# Mutations at the interface between a nanobody and a GGDEF domain-containing protein

Target, a GGDEF domain-containing protein from Actinomycetes: MTREPFTPTVRSQTDLEAAWRRLMGPWSFGGQSVWMMLIVDDVPLPQLTEITETDEPDVQITANLAALLRRLEDDVVPGARFAFLLSRPGSGFITALDRRRASALYDAARAAAVSCEVVHLATKGAIRPIPPDELDALAPTA

Starting nanobody (VHH): QVQLQESGGGLVQAGGSLRLSCAASGNLLIFNTMGWYRQAPGKEREFVAAIFSRGGANYADSVKGRFTISRDNAKNTVYLQMNSLKPEDTAVYYCASLYGLYWGQGTQVTVSS

Residues are numbered sequentially along each chain, not by an antibody scheme. All structures and binding outcomes here are computed rather than measured.

The site includes a target loop and strand running from Leu45 to Thr52, a second strand carrying Ser33, Trp35 and Leu38, and a helical surface with Leu68, Arg71, Leu72 and Val76. Initially, the nanobody's CDR2 lies near target Trp35 and Glu50, its CDR3 reaches from target Gln47 to the helix, and CDR1 and the framework meet the Pro46–Glu50 stretch. Each step mutates the running best, at first the starting nanobody, and is compared with it.

## Step 1: G56R/L98A

G56R/L98A is expected to be a much weaker binder than the starting design. In CDR3, Leu98 rests against target Leu68, while Gly56 in CDR2 has no stable partner. The variant cannot be placed reliably, so its contacts are unknown. Shortening leucine to alanine may leave a hydrophobic gap, although the two mutations are not separated.

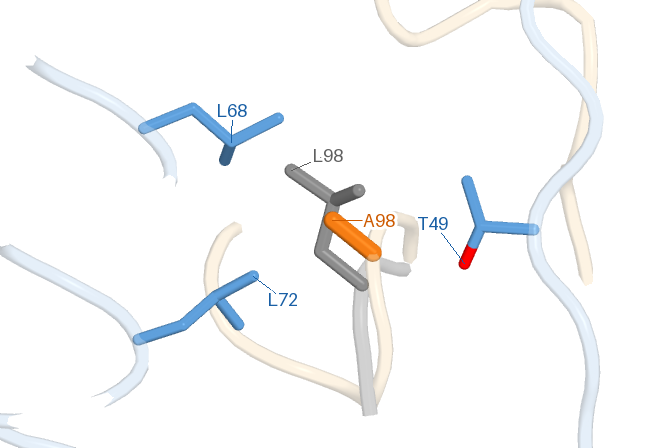
L98A near target Thr49, Leu68 and Leu72, with the old side chain gray, the new one orange and target residues blue. Each close-up shows one of several predicted models, with close polar atoms joined by dashes; the discussion ignores those that don't recur across predictions.

## Step 2: F52L/L101D

With F52L/L101D, a much weaker binder is again expected. Phe52 in CDR2 covers target Trp35, Leu48 and Glu50, and Leu101 in CDR3 lies against target Arg71, Leu72 and Val76. No dependable binding arrangement emerges. Leucine lacks the broad aromatic face, and aspartate would bring charge to a largely nonpolar patch; either could be costly.

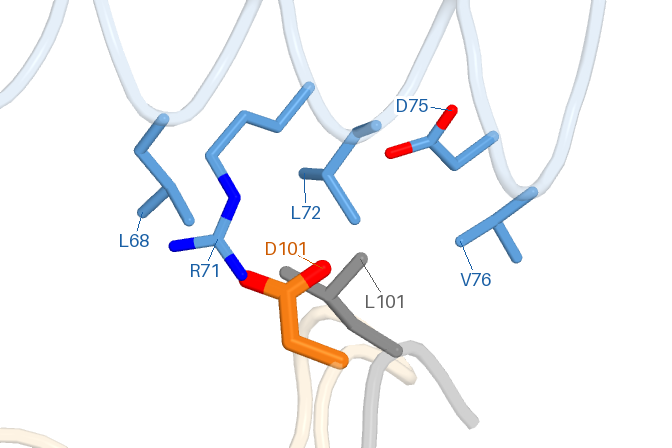
L101D, overlaid on the earlier design's pose, beside target Arg71, Leu72 and Val76.

## Step 3: R54Y/Y99E

The expectation for R54Y/Y99E is a much weaker binder. Arg54 in CDR2 contacts target Gly31 and hydrogen-bonds to the target Gln32 backbone. Tyr99 in CDR3 nestles among target Leu38, Leu45, Gln47 and Thr49, bonding to Thr49 and the backbones of Met36 and Gln47. The variant's position is uncertain, but burying a carboxylate in this pocket is probably unfavorable.

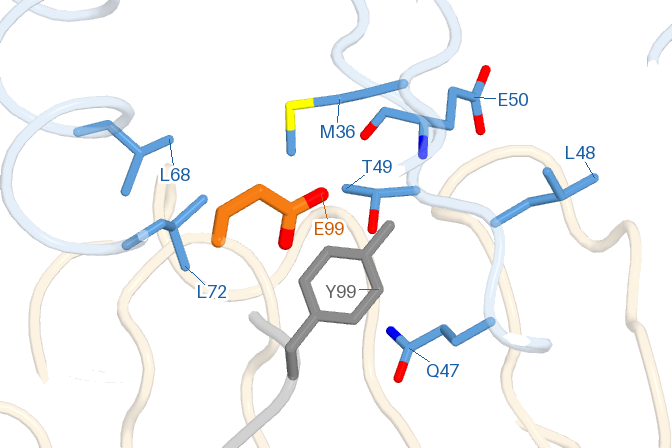
Y99E, superimposed on the earlier design's pose, with target Met36, Gln47 and Thr49.

## Step 4: L98F/L101V

L98F/L101V is expected to give a weaker binder. Phe98 keeps the contact with target Leu68 and also reaches Met36, Thr49 and Ile51. The shorter Val101 loses target Val76, but retains Arg71 and Leu72, adds Leu68 and bonds to Arg71 through its own backbone. Elsewhere, nanobody Tyr99 gains target Leu72, while nanobody Asn58 loses its bond to the target Pro46 backbone. More contact does not improve the prediction here, and the cause is unclear.

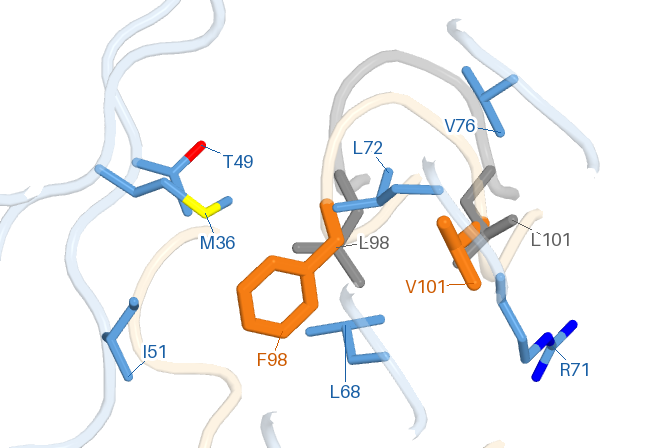
L98F and L101V among target Met36, Ile51, Leu68, Arg71 and Val76.

## Step 5: R54I/Y99Q

R54I/Y99Q yields what is expected to be a much weaker binder, with no well-defined placement. Isoleucine cannot reproduce the bond from Arg54 to the target Gln32 backbone. Glutamine at 99 is neutral and can hydrogen-bond, but has no ring to set against target Leu38 and Leu45, so polarity alone may not suffice.

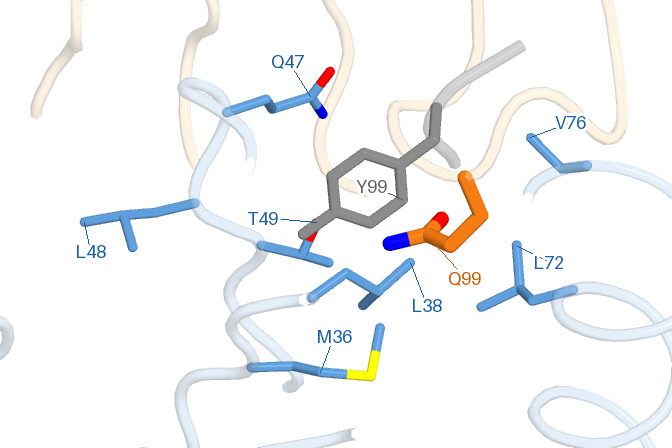
Y99Q, shown on the earlier design's pose, near target Leu38, Gln47 and Thr49.

## Step 6: N58D/Y99T

A much weaker binder is also expected from N58D/Y99T. Asn58 in CDR2 hydrogen-bonds to the backbone at target Pro46 and Leu48, and aspartate lacks its amide donor. Threonine keeps a hydroxyl at 99 but is probably too short to fill the tyrosine's pocket. Both explanations are inferences, since the complex is not modelled reliably.

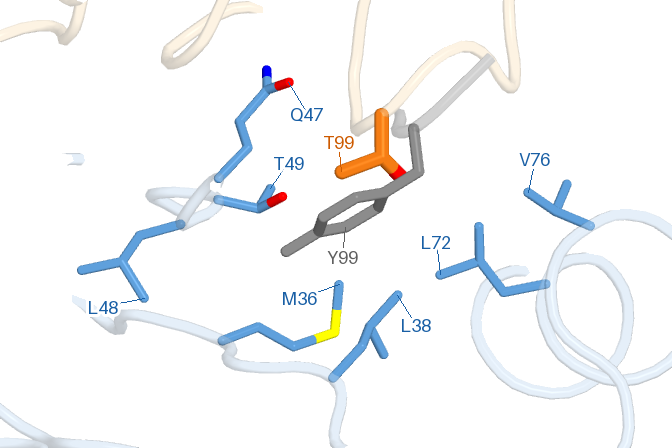
Y99T with target Met36, Leu38, Gln47 and Thr49.

## Step 7: F31I/N58Q

F31I/N58Q is expected to be a stronger binder and becomes the running best. In CDR1, Phe31 has no persistent contact, whereas Ile31 settles against target Thr49 and Leu68. Its neighbor Ile30 gains a backbone-to-backbone bond with target Thr52 and a contact with target Leu65, suggesting that the smaller side chain lets the loop sit closer. Gln58 preserves the bonds to the target Pro46 and Leu48 backbone and adds contact with Gln47. Either mutation may contribute.

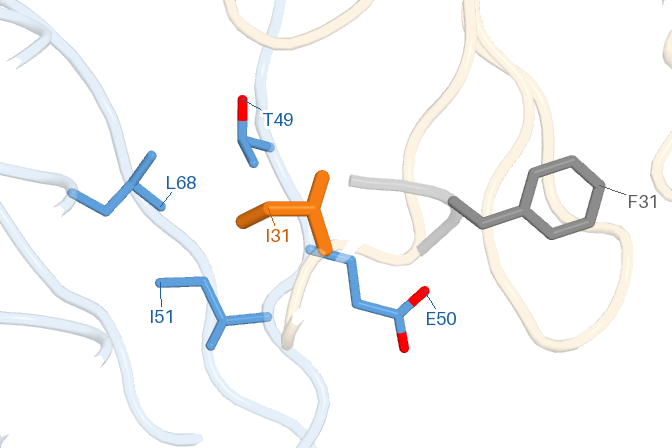
F31I, with the old binder overlaid on the new pose, beside target Thr49, Ile51 and Leu68.

## Step 8: L29P/G56R

Adding L29P/G56R is expected to make a stronger binder, and both mutations are carried forward. Neither original residue engages the target consistently. Pro29 only grazes target Thr52, though it may stiffen CDR1. Arg56 forms a salt bridge with target Glu50, bonds to Ser33 and lies against Trp35, surroundings that suit a flat, positively charged group. Its presence here suggests that L98A causes the loss in step 1, although the backgrounds differ.

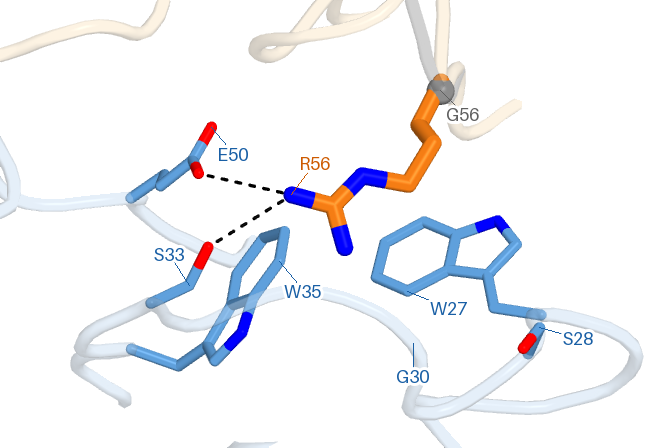
G56R near target Trp27, Ser33, Trp35 and Glu50.

## Step 9: Q58G/Y99F

Against the new running best, Q58G/Y99F is expected to be a much weaker binder. Glycine removes the amide that holds the target backbone at Pro46 and Leu48. Phenylalanine keeps the ring at 99 but lacks the hydroxyl available to target Thr49 and the Gln47 backbone. With no trustworthy structure, the loss cannot be apportioned between them.

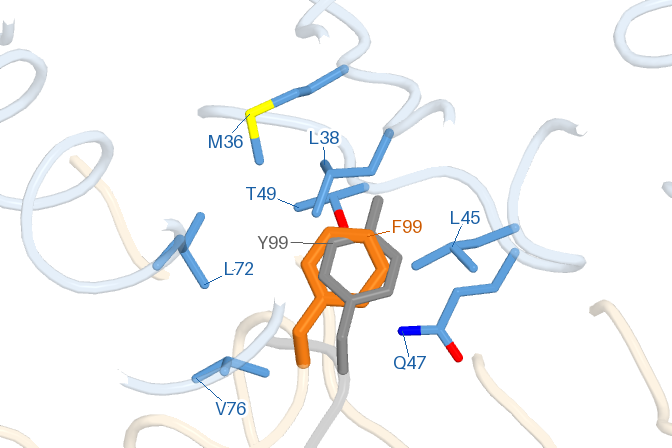
Y99F among target Leu38, Leu45, Gln47 and Thr49.

## Step 10: F52S/L101N

F52S/L101N likewise gives a binder expected to be much weaker, and its orientation is unresolved. Serine is too small to replace Phe52 across target Trp35 and Leu48, and asparagine offers target Leu72 and Val76 less nonpolar surface than Leu101. As in step 2, two hydrophobic contacts are altered at once.

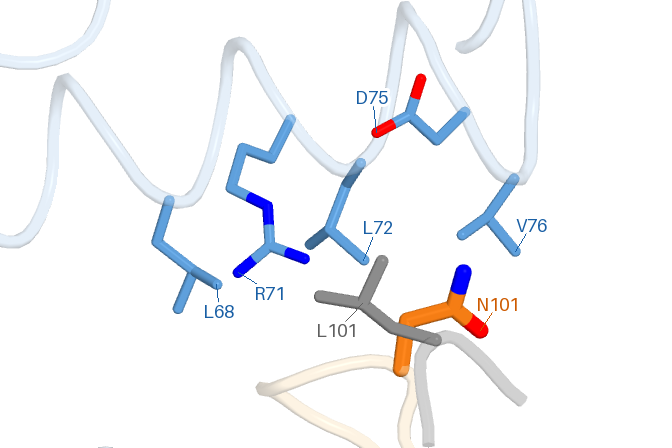
L101N, placed on the earlier design's pose, with target Arg71, Leu72 and Val76.

## Step 11: F52R/Y102P

For F52R/Y102P, the expected result is a much weaker binder. Arginine at 52 might pair with target Glu50, but would crowd charge beside nanobody Arg56 and give up the aromatic contact with target Trp35. Proline removes the bond from Tyr102 to target Arg71 and may distort the end of CDR3. No credible complex is available to check either idea.

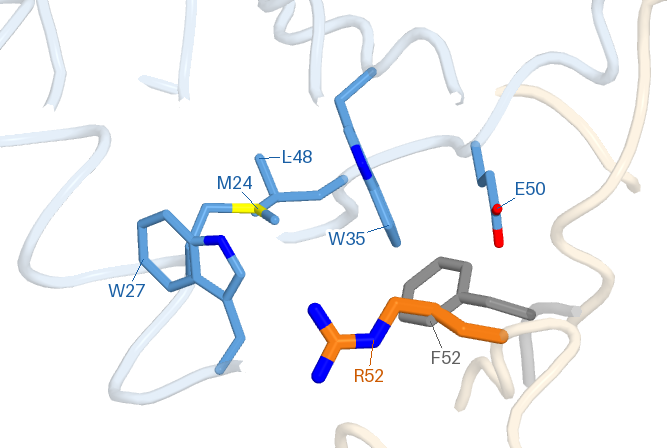
F52R beside target Trp35, Leu48 and Glu50.

## Step 12: A57F/Y99M

The A57F/Y99M variant is expected to be a weaker binder. Ala57 in CDR2 has no regular partner, and Phe57 merely brushes target Trp27. Met99 still contacts target Leu38 and Gln47, but loses Leu45, Thr49 and the tyrosine's hydrogen bonds. A flexible hydrophobic chain appears to satisfy only part of this pocket.

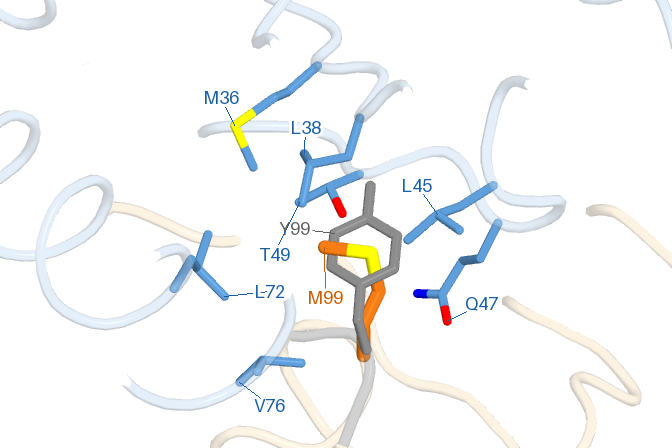
Y99M with target Leu38, Leu45, Gln47 and Thr49.

## Step 13: T33N/Y99H

T33N/Y99H is expected to be a comparable binder and is not carried forward. Like Thr33 in CDR1, Asn33 contacts target Thr49 and bonds to the Glu50 backbone, and it also rests against Glu50. His99 retains contact with target Leu38 and Gln47 and the bond to Thr49, but loses Leu45 and the Gln47 backbone bond. A polar ring thus seems a workable substitute.

Other changes may offset one another. Nanobody Phe52 gains target Thr49, and nanobody Arg56 bonds to the backbones of target Met24 and Pro26, while nanobody Asn32 loses its backbone pairing with target Glu50.

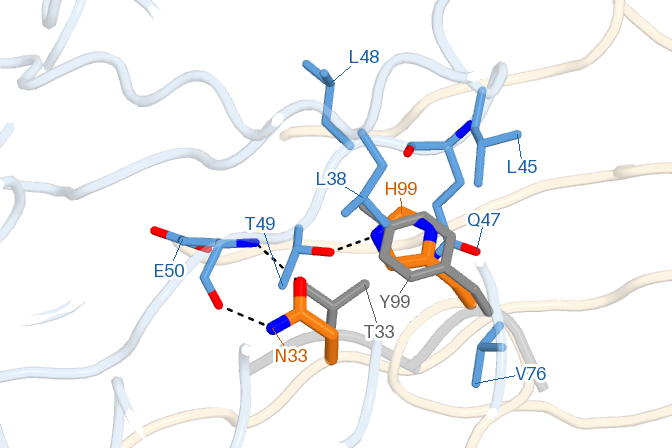
T33N and Y99H near target Leu38, Gln47, Thr49 and Glu50.

## Step 14: I31F/R56I

From I31F/R56I, a weaker binder is expected. Phe31 only skims target Thr49 to Thr52 and Leu68, whereas isoleucine sits firmly against Thr49 and Leu68. Ile56 contacts target Trp27, but gives up the arginine's interactions with Ser33, Trp35 and Glu50. The outcome agrees with steps 7 and 8 without isolating either position.

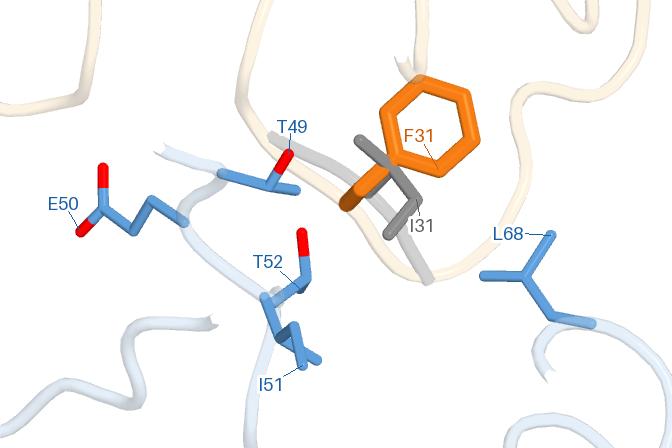
I31F beside target Thr49, Ile51, Thr52 and Leu68.

## Step 15: S53Y/Y102Q

S53Y/Y102Q is also expected to be a weaker binder. Ser53 in CDR2 bonds to target Glu50 through both backbone and side chain, and Tyr53 keeps only the backbone bond. Gln102 replaces the bond to target Arg71 with a marginal contact. Nanobody Arg54 gains a bond to the target Gln32 backbone, but nanobody Asn32 loses its backbone pairing with target Glu50. A looser hold on Glu50 is a plausible cause.

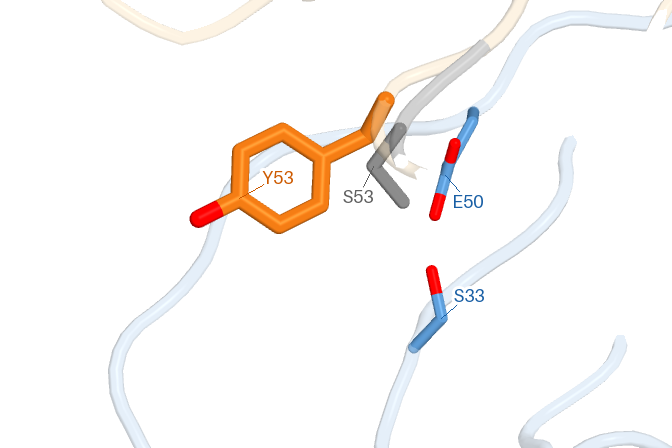
S53Y next to target Ser33 and Glu50.

## Step 16: T33I/L101Q

The pair T33I/L101Q is expected to produce a much weaker binder, which cannot be positioned with confidence. Isoleucine lacks the polar group with which threonine or asparagine at 33 bonds to the target Glu50 backbone. Glutamine at 101 brings a polar amide toward target Leu72 and Val76, probably a poor exchange for leucine.

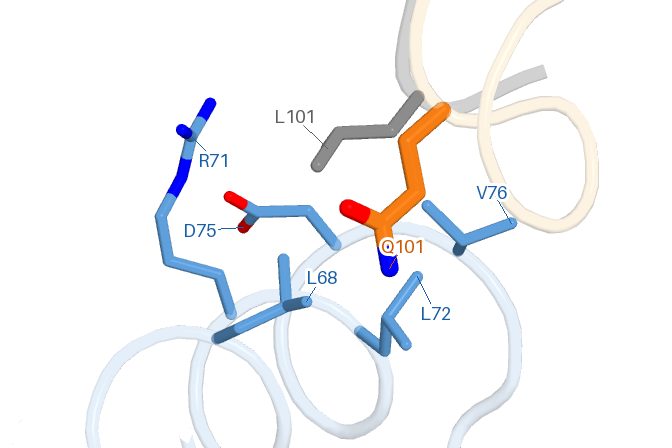
L101Q, mapped onto the earlier design's pose, near target Arg71, Leu72 and Val76.

## Step 17: S53I/Q58R

With S53I/Q58R, the design is expected to be a much weaker binder. Isoleucine removes the hydroxyl that bonds to target Glu50. Arginine is longer than Gln58 and its side chain only donates hydrogen bonds, so it may fit the target Pro46–Leu48 backbone poorly. The binding mode is too uncertain to distinguish these effects.

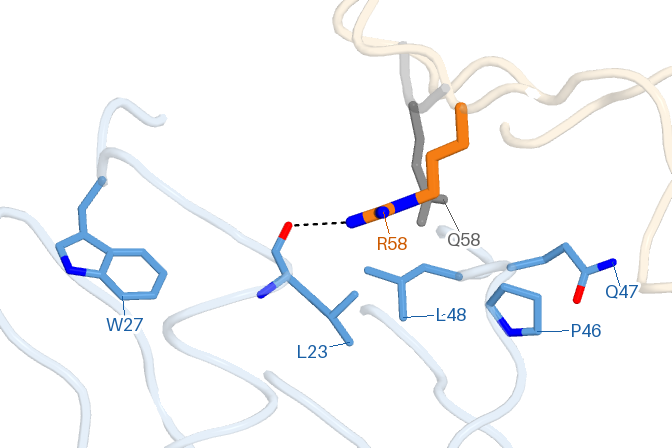
Q58R with target Pro46, Gln47 and Leu48.

## Step 18: I31V/Y102K

I31V/Y102K is expected to be a stronger binder and becomes the running best. Val31 makes only light contact with target Thr49, Glu50, Thr52 and Leu68, in place of isoleucine's closer fit. Lys102 drops the bond to target Arg71 and finds no lasting partner. Nanobody Arg54 also loses target Gly31, and nanobody Leu101 loses target Leu72. These contacts do not explain the gain.

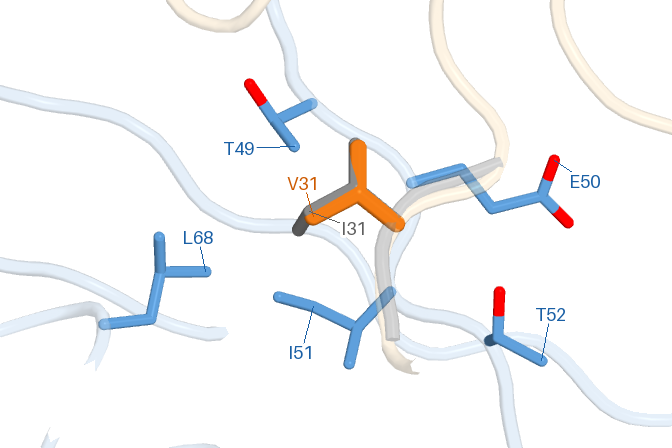
I31V near target Thr49, Glu50, Thr52 and Leu68.

## The final design

The best design overall carries L29P/F31V/G56R/N58Q/Y102K. It is expected to be a much stronger binder than the starting nanobody, and its interface is predicted with confidence.

Final nanobody: QVQLQESGGGLVQAGGSLRLSCAASGNLPIVNTMGWYRQAPGKEREFVAAIFSRGRAQYADSVKGRFTISRDNAKNTVYLQMNSLKPEDTAVYYCASLYGLKWGQGTQVTVSS

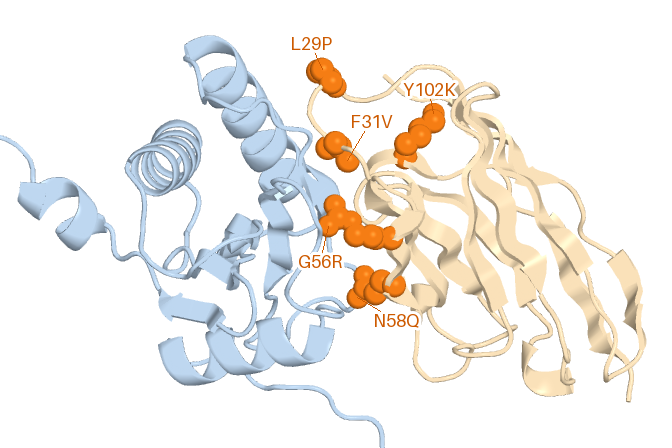
The whole final complex, with the target pale blue, the nanobody pale orange and side chains that differ from the start as orange spheres.

## What the predictions favor for this target

The predictions favor a nanobody that hydrogen-bonds along target Pro46 to Thr52 and covers the hydrophobic patches on either side. Because every step changes two residues, preferences at individual positions are inferred.

In CDR1, nanobody Ile30 and Asn32 pair with the backbone at target Thr52 and Glu50, with Ile30 also covering the target helix around Leu65. Position 31 appears to prefer valine or isoleucine over phenylalanine, and position 33 a small polar side chain.

In CDR2, the favored arrangement surrounds target Glu50 with aromatic Phe52, the hydroxyl of Ser53 and the positive charge of Arg56. Nanobody Arg54 bonds to target Ser33, and a neutral amide at 58 suits the nearby target backbone. Framework Tyr37, Phe47 and Ala50 gather around target Gln47.

In CDR3, position 99 appears to need a ring that can hydrogen-bond to target Thr49, either tyrosine or, alongside T33N, histidine. Leucines at 98 and 101 suit the target helix, while the bond from position 102 to target Arg71 seems dispensable.

The predictions argue against replacing nanobody Phe52, resizing Leu98, placing polar residues at 101, putting bulky residues at 53, or removing the amide at 58 or the polar ring at 99. Additional contacts alone do not reliably signal a stronger predicted binder.